The site that this antibody Fv addresses on a DUF2536 family protein from Bacillaceae poses a problem of mixed chemistry. Across a helix, a strand and neighbouring loops, nonpolar side chains lie among acidic and polar ones, so a binder must cover hydrophobic surface without stranding charges that lose their water. All structures and binding changes described here are computational predictions, and none is an experimental observation.

Target sequence: MLISSNTLKDKVEFFEANDLSTLEKQIAKKIDDNQAIMLEVHHVSHEVTIEPKTGKKVYSAVVHFKGVK

Starting Fv: VH: QVQLQESGPGLVKPSETLSLTCSVSGASISDALSIWIRQPAGKGLEWIGRFLVGINPKYNPSLRSRVTMSVDTSKNQFSLKLTSVTAADTAVYYCARSDPESRSTLYFPYWGQGTLVTVSS VL: DIQMTQSPATLSASVGDRVSITCRASQSIFLSLAWYQQKPGKAPKLLIYKASNLQSGVPSRFSGSGSGSEFTLTISSLQPDDFAIYYCQQTLILPTTFGQGTKVEIK

Predicted complex (target, then binder):
């Protein structure tokens, strides 16, 4: 049975990984978990930065999940 | 075993309200998302809205001012109303349902057969 | 809204051919993509969900791949039953949106 989400609040989740494939899998799992309780994706931002000491890329995302009224 | 069947008038006059009902057998409409999707002749698919019993519906912003979805749990049916119709609303209308075990995603393993609604004088 | 663009619009191939259909999203949708088959006069039939998972009852010659903004549906050995229009769908953000379709014609 689906859980009523008319009392659920928004969540903002942060993700970071050393490669894009790993980041995408982390996000997909959280989307699936949150959609099961009717927290639906509202906004996504993604960024790639370079760690100054190592020169390695860091892949990050912020996903805003919206509660349903 | 789960089956969905659309019903309602096939002809609607311009400016009037299109009303459709989806009857669900083999499962409770309370257990999964109930969805309406439409397809104009020879064109792609347009999601209209989704409803889950106990939660406010969500509608496509392009149609939101004219759309209402509702449910009758005693009849295991859900319905669509689209007001102020024009010829652009002529399409095959499908009801659909999410997978209750994977209800967290917006893909649809269950569809009705579709019903053509024509908007014409 | 996330725009979904399919290519090619029409694909002609012979029975036994390996064919591929591409779907592009206007932004990353990660793995949130589904594929449907639609035959004339029938409702769409779900083939693939979450980019690469085969729906129960769908022949194993169908497969999905890709992530982010580019996805591919592949039919490894085209059969006469595969004549249809194929649609991709992004399932990440409401309104969920579909590609414009790819018609697969058997030579």
């Amino acid at each position: 049975m689906l859980i009523s989400s008319n009392t659920l609040k928004d969540k903002v989740e942060f993700f970071e990984a050393n490669d894009l494939s790993t980041l995408e899998k982390q996000i997909a799992k959280k989307i699936d978990d949150n959609q099961a309780i009717m927290l639906e994706v509202h906004h996504v931002s993604h960024e790639v930065t370079i760690e100054p000491k190592t020169g390695k890329k860091v892949y990050s995302a912020v996903v805003h999940f919206k509660g349903v009224k | 075993q789960v089956q969905l069947q659309e019903s309602g008038p096939g002809l609607v006059k311009p400016s009037e309200t299109l009303s459709l009902t989806c009857s669900v057998s083999g499962a409770s409409i309370s257990d999964a998302l109930s969805i309406w999707i439409r397809q104009p002749a020879g064109k792609g698919l347009e999601w209209i809205g989704r409803f889950l019993v106990g939660i406010n519906p969500k509608y496509n912003p392009s149609l939101r001012s004219r759309v209402t979805m509702s449910v009758d749990t005693s009849k295991n049916q859900f319905s669509l109303k689209l007001t102020s119709v024009t010829a652009a609303d002529t399409a095959v209308y499908y009801c659909a349902r999410s997978d209750p075990e994977s209800r967290s995603t917006l893909y649809f393993p269950y569809w009705g057969q579709g019903t053509l609604v024509t908007v014409s004088s | 809204d996330i725009q979904m663009t399919q290519s090619p619009a029409t694909l002609s191939a012979s029975v036994g051919d390996r064919v591929s259909i591409t779907c592009r999203a206007s932004q990353s949708i990660f793995l949130s993509l589904a594929w449907y088959q639609q035959k004339p006069g029938k409702a769409p039939k779900l083939l693939i969900y979450k980019a690469s998972n085969l729906q129960s009852g769908v022949p194993s010659r169908f497969s999905g791949s890709g992530s982010g903004s580019e996805f591919t549906l592949t039919i490894s050995s085209l059969q006469p039953d595969d004549f249809a229009i194929y649609y991709c769908q992004q399932t990440l953000i409401l309104p969920t949106t579909f590609g414009q379709g790819t018609k697969v014609e058997i030579k």

HC and LC denote the antibody's heavy and light chains, each numbered sequentially. At the outset, HC Arg50 and LC Lys50 form salt bridges with target Glu40 and Asp32, respectively, while LC Phe30 lies across target Glu24, Ile27 and Val44. Each design is built on and compared with the current lead, initially the starting Fv.

## Design 1: LC position 32

Against the current lead, LC Ser32 to Gly likely loses on binding and is set aside. The serine only grazes target Ile31, and the variant cannot be placed reliably on the target. So faint a contact explains little, although glycine may make CDR-L1 more flexible.

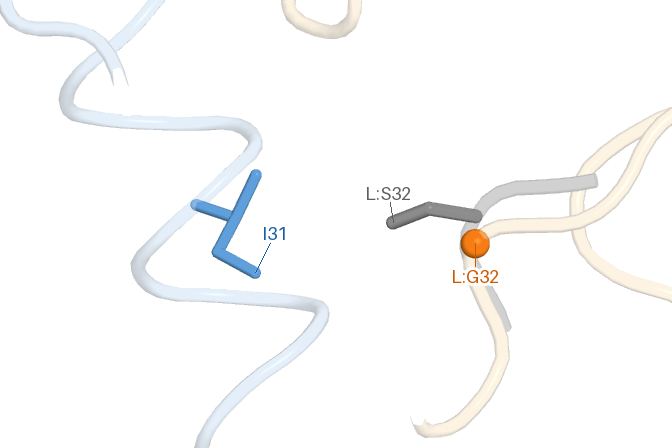
LC Ser32 to Gly beside target Ile31, with the old side chain in gray, the new in orange and the target in blue. These views use one predicted model apiece and draw its polar contacts as dashes; the text counts only contacts that most of the models share.

## Design 2: HC position 103

HC Arg103 to Tyr seems, in the model, to diminish affinity. The arginine, in CDR-H3, rests against target Leu2, whereas the tyrosine variant finds no dependable binding arrangement. A rigid ring may fit less readily than a flexible chain, and the arginine stays.

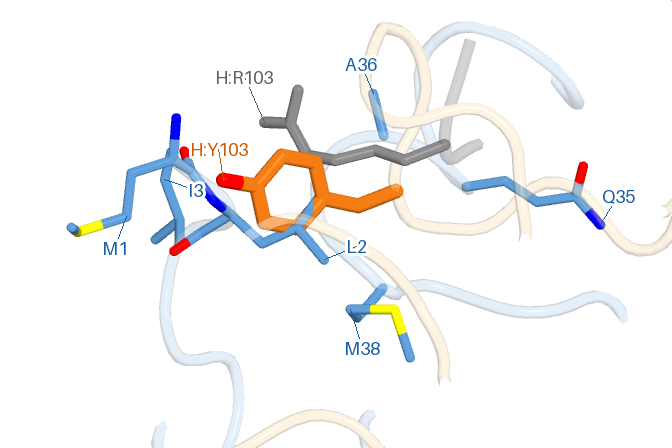
HC Arg103 to Tyr, overlaid on the earlier pose, with target Met1, Leu2, Ile3, Gln35, Ala36 and Met38.

## Design 3: HC position 104

With HC Ser104 to Leu, the predicted grip on the target tightens greatly. Where this CDR-H3 serine reaches only target Gln35, leucine also engages Met38 and Val68, plausibly burying a nonpolar patch that a small hydroxyl side chain leaves uncovered.

The pose also shifts. HC Ile55 gains target Lys69, LC Phe30 gains target His46, LC Leu31 moves from target Ala28 to Glu24, and HC Leu52 loses its hold on target Met38. This design becomes the current lead.

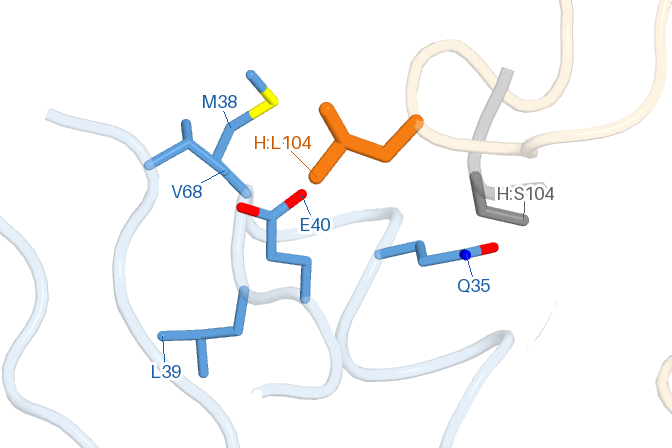
HC Ser104 to Leu, with the old binder overlaid on the new pose, near target Gln35, Met38 and Val68.

## Design 4: LC position 30

The LC Phe30 to Tyr variant is predicted to be a far worse binder than the current lead. The CDR-L1 phenylalanine spans target Glu24, Ile27, Val44 and His46, and with tyrosine the pose becomes uncertain. This background apparently accommodates the added hydroxyl poorly, so phenylalanine remains.

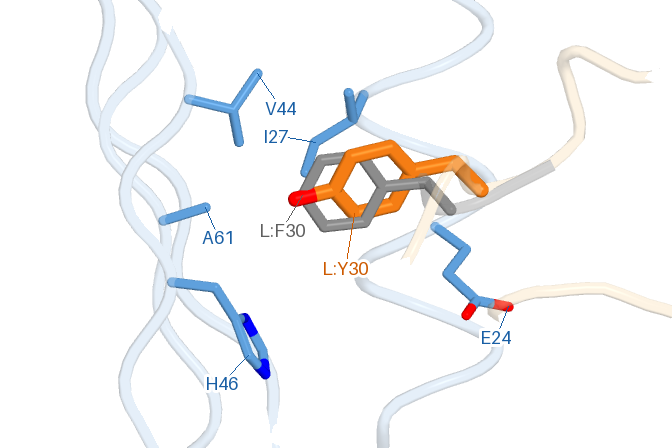
LC Phe30 to Tyr among target Glu24, Ile27, Val44, His46 and Ala61.

## Design 5: LC positions 30 and 32

Together, LC Phe30 to Trp and LC Ser32 to Thr sharply weaken predicted affinity. No trustworthy pose emerges to replace the phenylalanine's broad contact or the serine's brush with target Ile31. The larger indole could crowd the interface, but the two effects cannot be separated, and neither edit is kept.

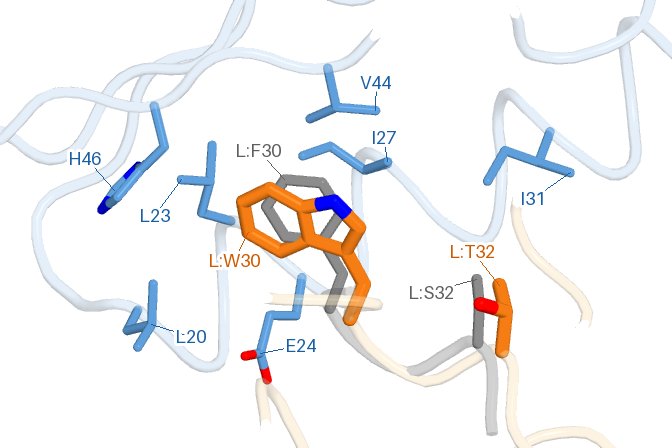
LC Phe30 to Trp and LC Ser32 to Thr, with target residues including Glu24, Ile27, Ile31 and Val44.

## Design 6: LC position 28

LC Ser28 to Thr likely wins on binding against the current lead. Serine in this part of CDR-L1 hardly reaches target His46, while threonine settles against it. The extra methyl group probably supplies the closer fit, and the edit is carried forward.

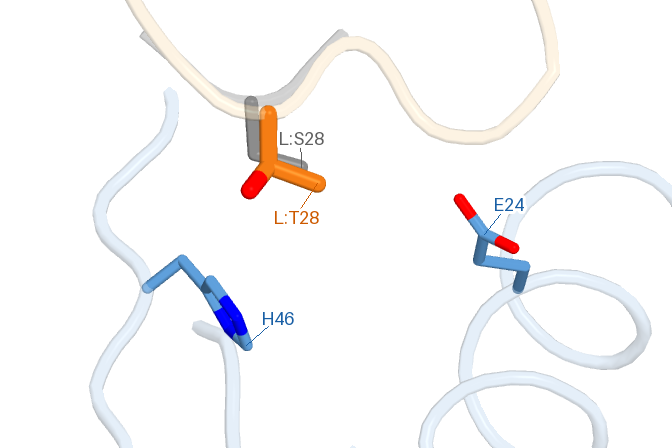
LC Ser28 to Thr near target Glu24 and His46.

## Design 7: HC position 55

HC Ile55 to Val seems to leave computed affinity intact. In the current lead this CDR-H2 isoleucine contacts target Val68, and valine meets both Val68 and Lys69. The smaller branched side chain appears to serve equally well, so the lead is unchanged.

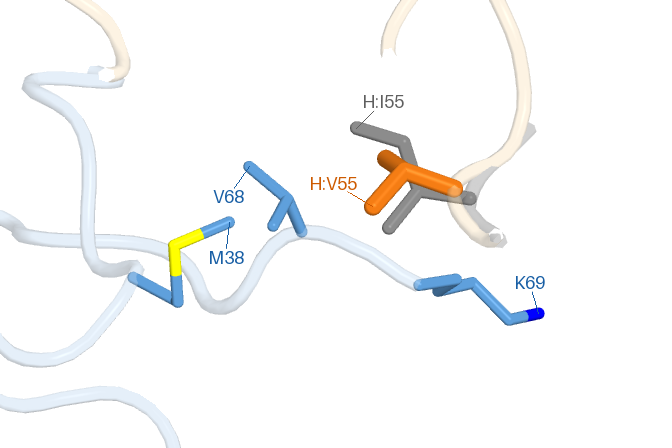
HC Ile55 to Val beside target Met38, Val68 and Lys69.

## Design 8: HC positions 52 and 104

With HC Leu52 to Met and HC Leu104 to Thr, the modelled grip loosens. Either residue at HC 52, in CDR-H2, only skims target Met38. Threonine retains target Met38 and Val68 and hydrogen-bonds to the Leu39 backbone, but gives up the leucine's contact and backbone hydrogen bond with target Gln35.

HC Asn56 also gains a backbone hydrogen bond to target Val68. Reduced nonpolar bulk at HC 104 may outweigh the new bonds, though the pairing prevents firm attribution. Both edits are dropped.

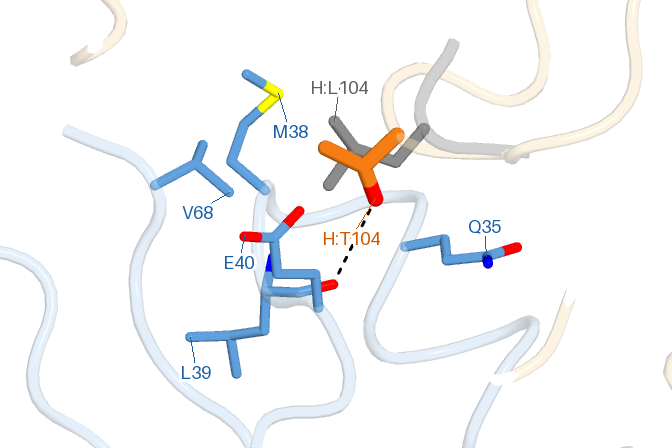
HC Leu104 to Thr with target Gln35, Met38, Leu39, Glu40 and Val68.

## Design 9: HC position 104

The HC Leu104 to Lys variant is expected to bind far worse than the current lead. Lysine keeps target Met38 but loses Gln35 and Val68, suggesting that a charged, unbranched chain suits this patch poorly. HC Leu33 and HC Leu52 gain target Met38 and HC Arg103 gains target Asp32, while LC Ile93 loses target His42. Leucine is retained.

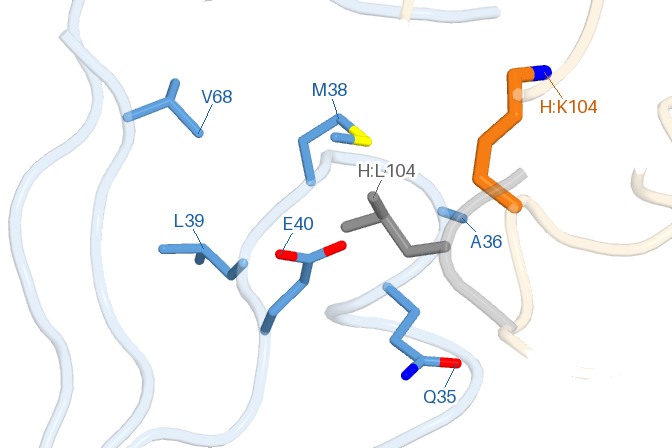
HC Leu104 to Lys among target residues including Gln35, Met38, Glu40 and Val68.

## Design 10: HC position 52

HC Leu52 to Gln leaves predicted affinity about as it is. A marginal contact with target Met38 gives way to no persistent contact, so little seems to be at stake here. Elsewhere, HC Asn56 and LC Ser67 gain hydrogen bonds to target Val68 and Glu24, LC Leu31 regains target Ala28, and LC Phe30 loses target His46. The current lead stands.

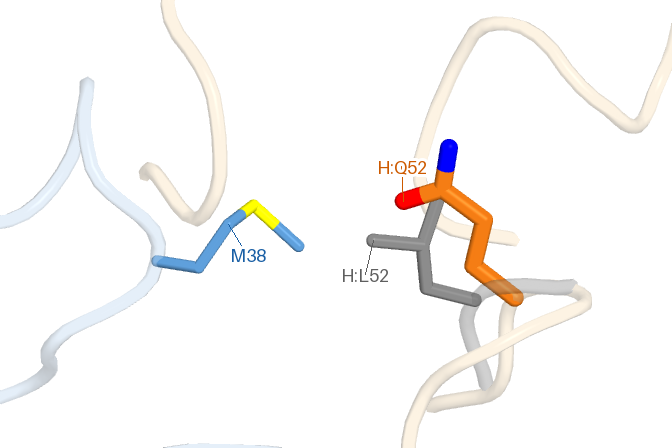
HC Leu52 to Gln near target Met38.

## Design 11: HC position 55

Against the current lead, HC Ile55 to Trp likely ties on binding and is not adopted. The indole extends the contact from target Val68 to Met38 and Lys69, and LC Phe30 picks up target Ala61. Since valine also ties, HC 55 appears tolerant of size, with no return on the added surface.

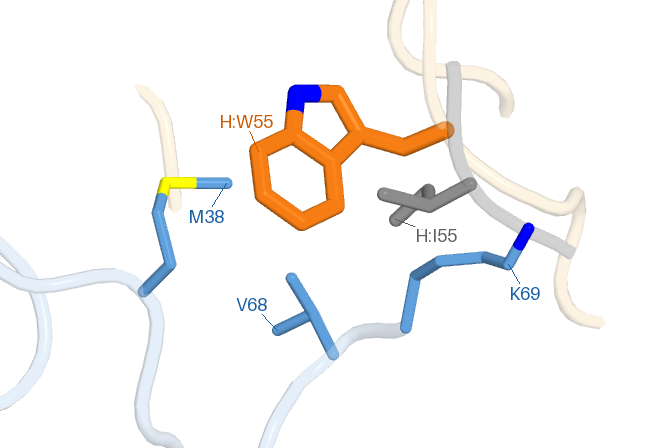
HC Ile55 to Trp with target Met38, Val68 and Lys69.

## Design 12: LC position 92

LC Leu92 to Phe seems, by the calculation, to diminish affinity severely. The CDR-L3 leucine sits against Val41 on the target strand, and the phenylalanine variant has no well-defined pose. Both residues are hydrophobic, which points to size or shape as the difficulty. Leucine stays.

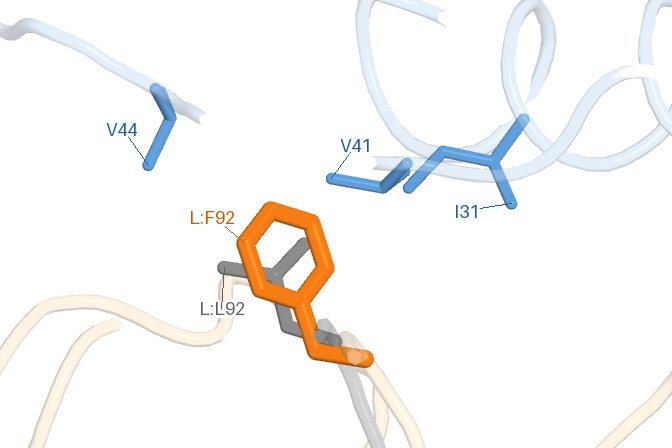
LC Leu92 to Phe beside target Ile31, Val41 and Val44.

## Design 13: LC positions 28 and 32

With LC Thr28 to Ile and LC Ser32 to Lys, the predicted grip tightens. Isoleucine keeps the threonine's contact with target His46 and adds Leu20 and Glu24. Lysine replaces a glancing contact with target Ile31 by lying along Ala28 and Ile31, hydrogen-bonding to the Ala28 backbone and forming a salt bridge with Asp32.

Lysine's hydrocarbon stem and charged tip plausibly match this partly nonpolar, partly acidic helix face. LC Phe30 loses target His46, yet the pair becomes the current lead, with neither edit's share isolated.

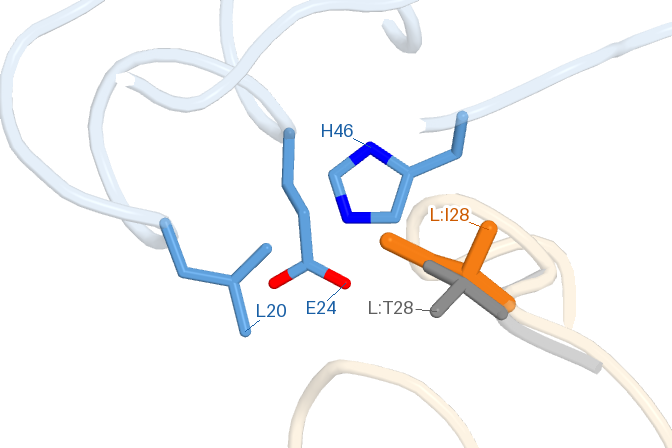
LC Thr28 to Ile with target Leu20, Glu24 and His46.

## Design 14: LC position 30

The LC Phe30 to Tyr variant is predicted to be about as good a binder as the current lead. Tyrosine preserves the contacts with target Glu24, Ile27 and Val44, and reaches His46 with a hydrogen bond. The same edit is very costly in design 4, so the intervening edits at LC 28 and 32 presumably make it tolerable. With no net gain, phenylalanine is kept.

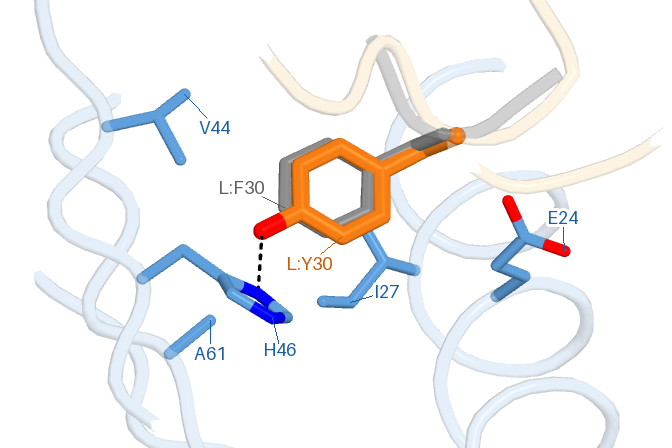
LC Phe30 to Tyr with target Glu24, Ile27, Val44, His46 and Ala61.

## Design 15: HC position 104 and LC position 92

HC Leu104 to Phe with LC Leu92 to Tyr greatly weakens modelled affinity, and both are discarded. The leucines cover target Gln35, Met38 and Val68, and target Val41, respectively, whereas the variant cannot be positioned with confidence. Design 12 suggests that a ring at LC 92 could suffice for the loss, leaving the effect of HC Phe104 unresolved.

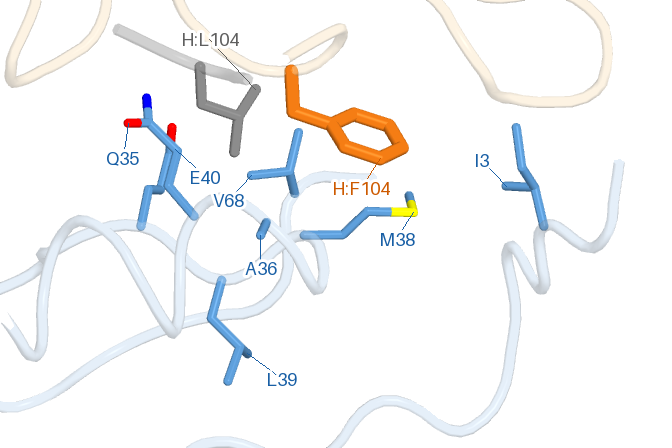
HC Leu104 to Phe near target residues including Gln35, Met38 and Val68.

## Design 16: HC position 103 and LC position 32

The combination of HC Arg103 to Trp and LC Lys32 to Arg likely loses on binding and is not retained. LC Arg32 reproduces the lysine's interactions with target Ala28, Ile31 and Asp32, while HC Trp103 forfeits a faint contact with target Met38. These contacts scarcely explain the loss. Design 2 casts suspicion on the aromatic residue, but neither edit is tested alone.

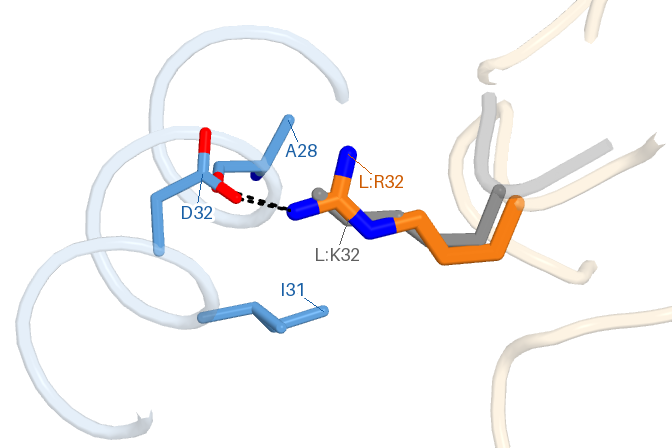
LC Lys32 to Arg with target Ala28, Ile31 and Asp32.

## What the predictions favor

Design 13 is the best overall, carrying HC Leu104, LC Ile28 and LC Lys32. It is predicted to bind far better than the starting Fv, with a confidently modelled interface.

Final Fv: VH: QVQLQESGPGLVKPSETLSLTCSVSGASISDALSIWIRQPAGKGLEWIGRFLVGINPKYNPSLRSRVTMSVDTSKNQFSLKLTSVTAADTAVYYCARSDPESRLTLYFPYWGQGTLVTVSS VL: DIQMTQSPATLSASVGDRVSITCRASQIIFLKLAWYQQKPGKAPKLLIYKASNLQSGVPSRFSGSGSGSEFTLTISSLQPDDFAIYYCQQTLILPTTFGQGTKVEIK

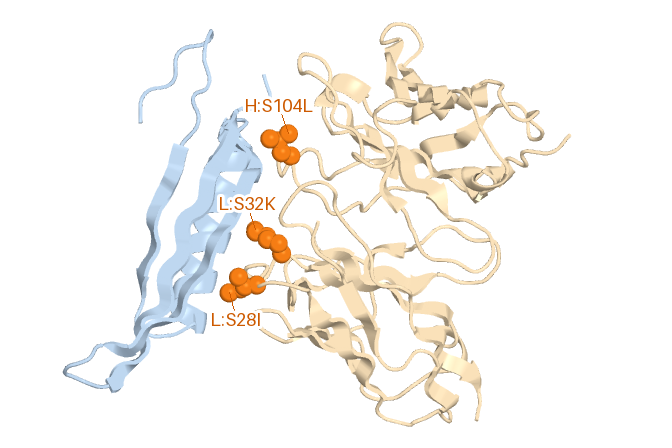
The final complex, with the target in pale blue, the binder in pale orange and side chains that differ from the start as orange spheres.

The predictions favor a medium-sized, branched hydrophobic residue at HC 104, covering target Gln35, Met38 and Val68. They also favor leucine at LC 92 against target Val41, and a phenyl ring at LC 30 over target Glu24, Ile27 and Val44. At LC 28, threonine improves on serine, and isoleucine paired with LC Lys32 does better still. Positive side chains meet the target's acids, with LC Lys32 and LC Lys50 at Asp32 and HC Arg50 at Glu40, although neither residue 50 is varied.

HC 52 and HC 55 tolerate the single edits tried without predicted benefit. The choices to avoid are serine or lysine at HC 104, glycine at LC 32, and aromatic rings at LC 92 and probably HC 103, while tyrosine at LC 30 is acceptable only in the later background. Overall, the models favor closely fitted nonpolar side chains with complementary charge beside them, and added bulk alone is no guarantee of gain.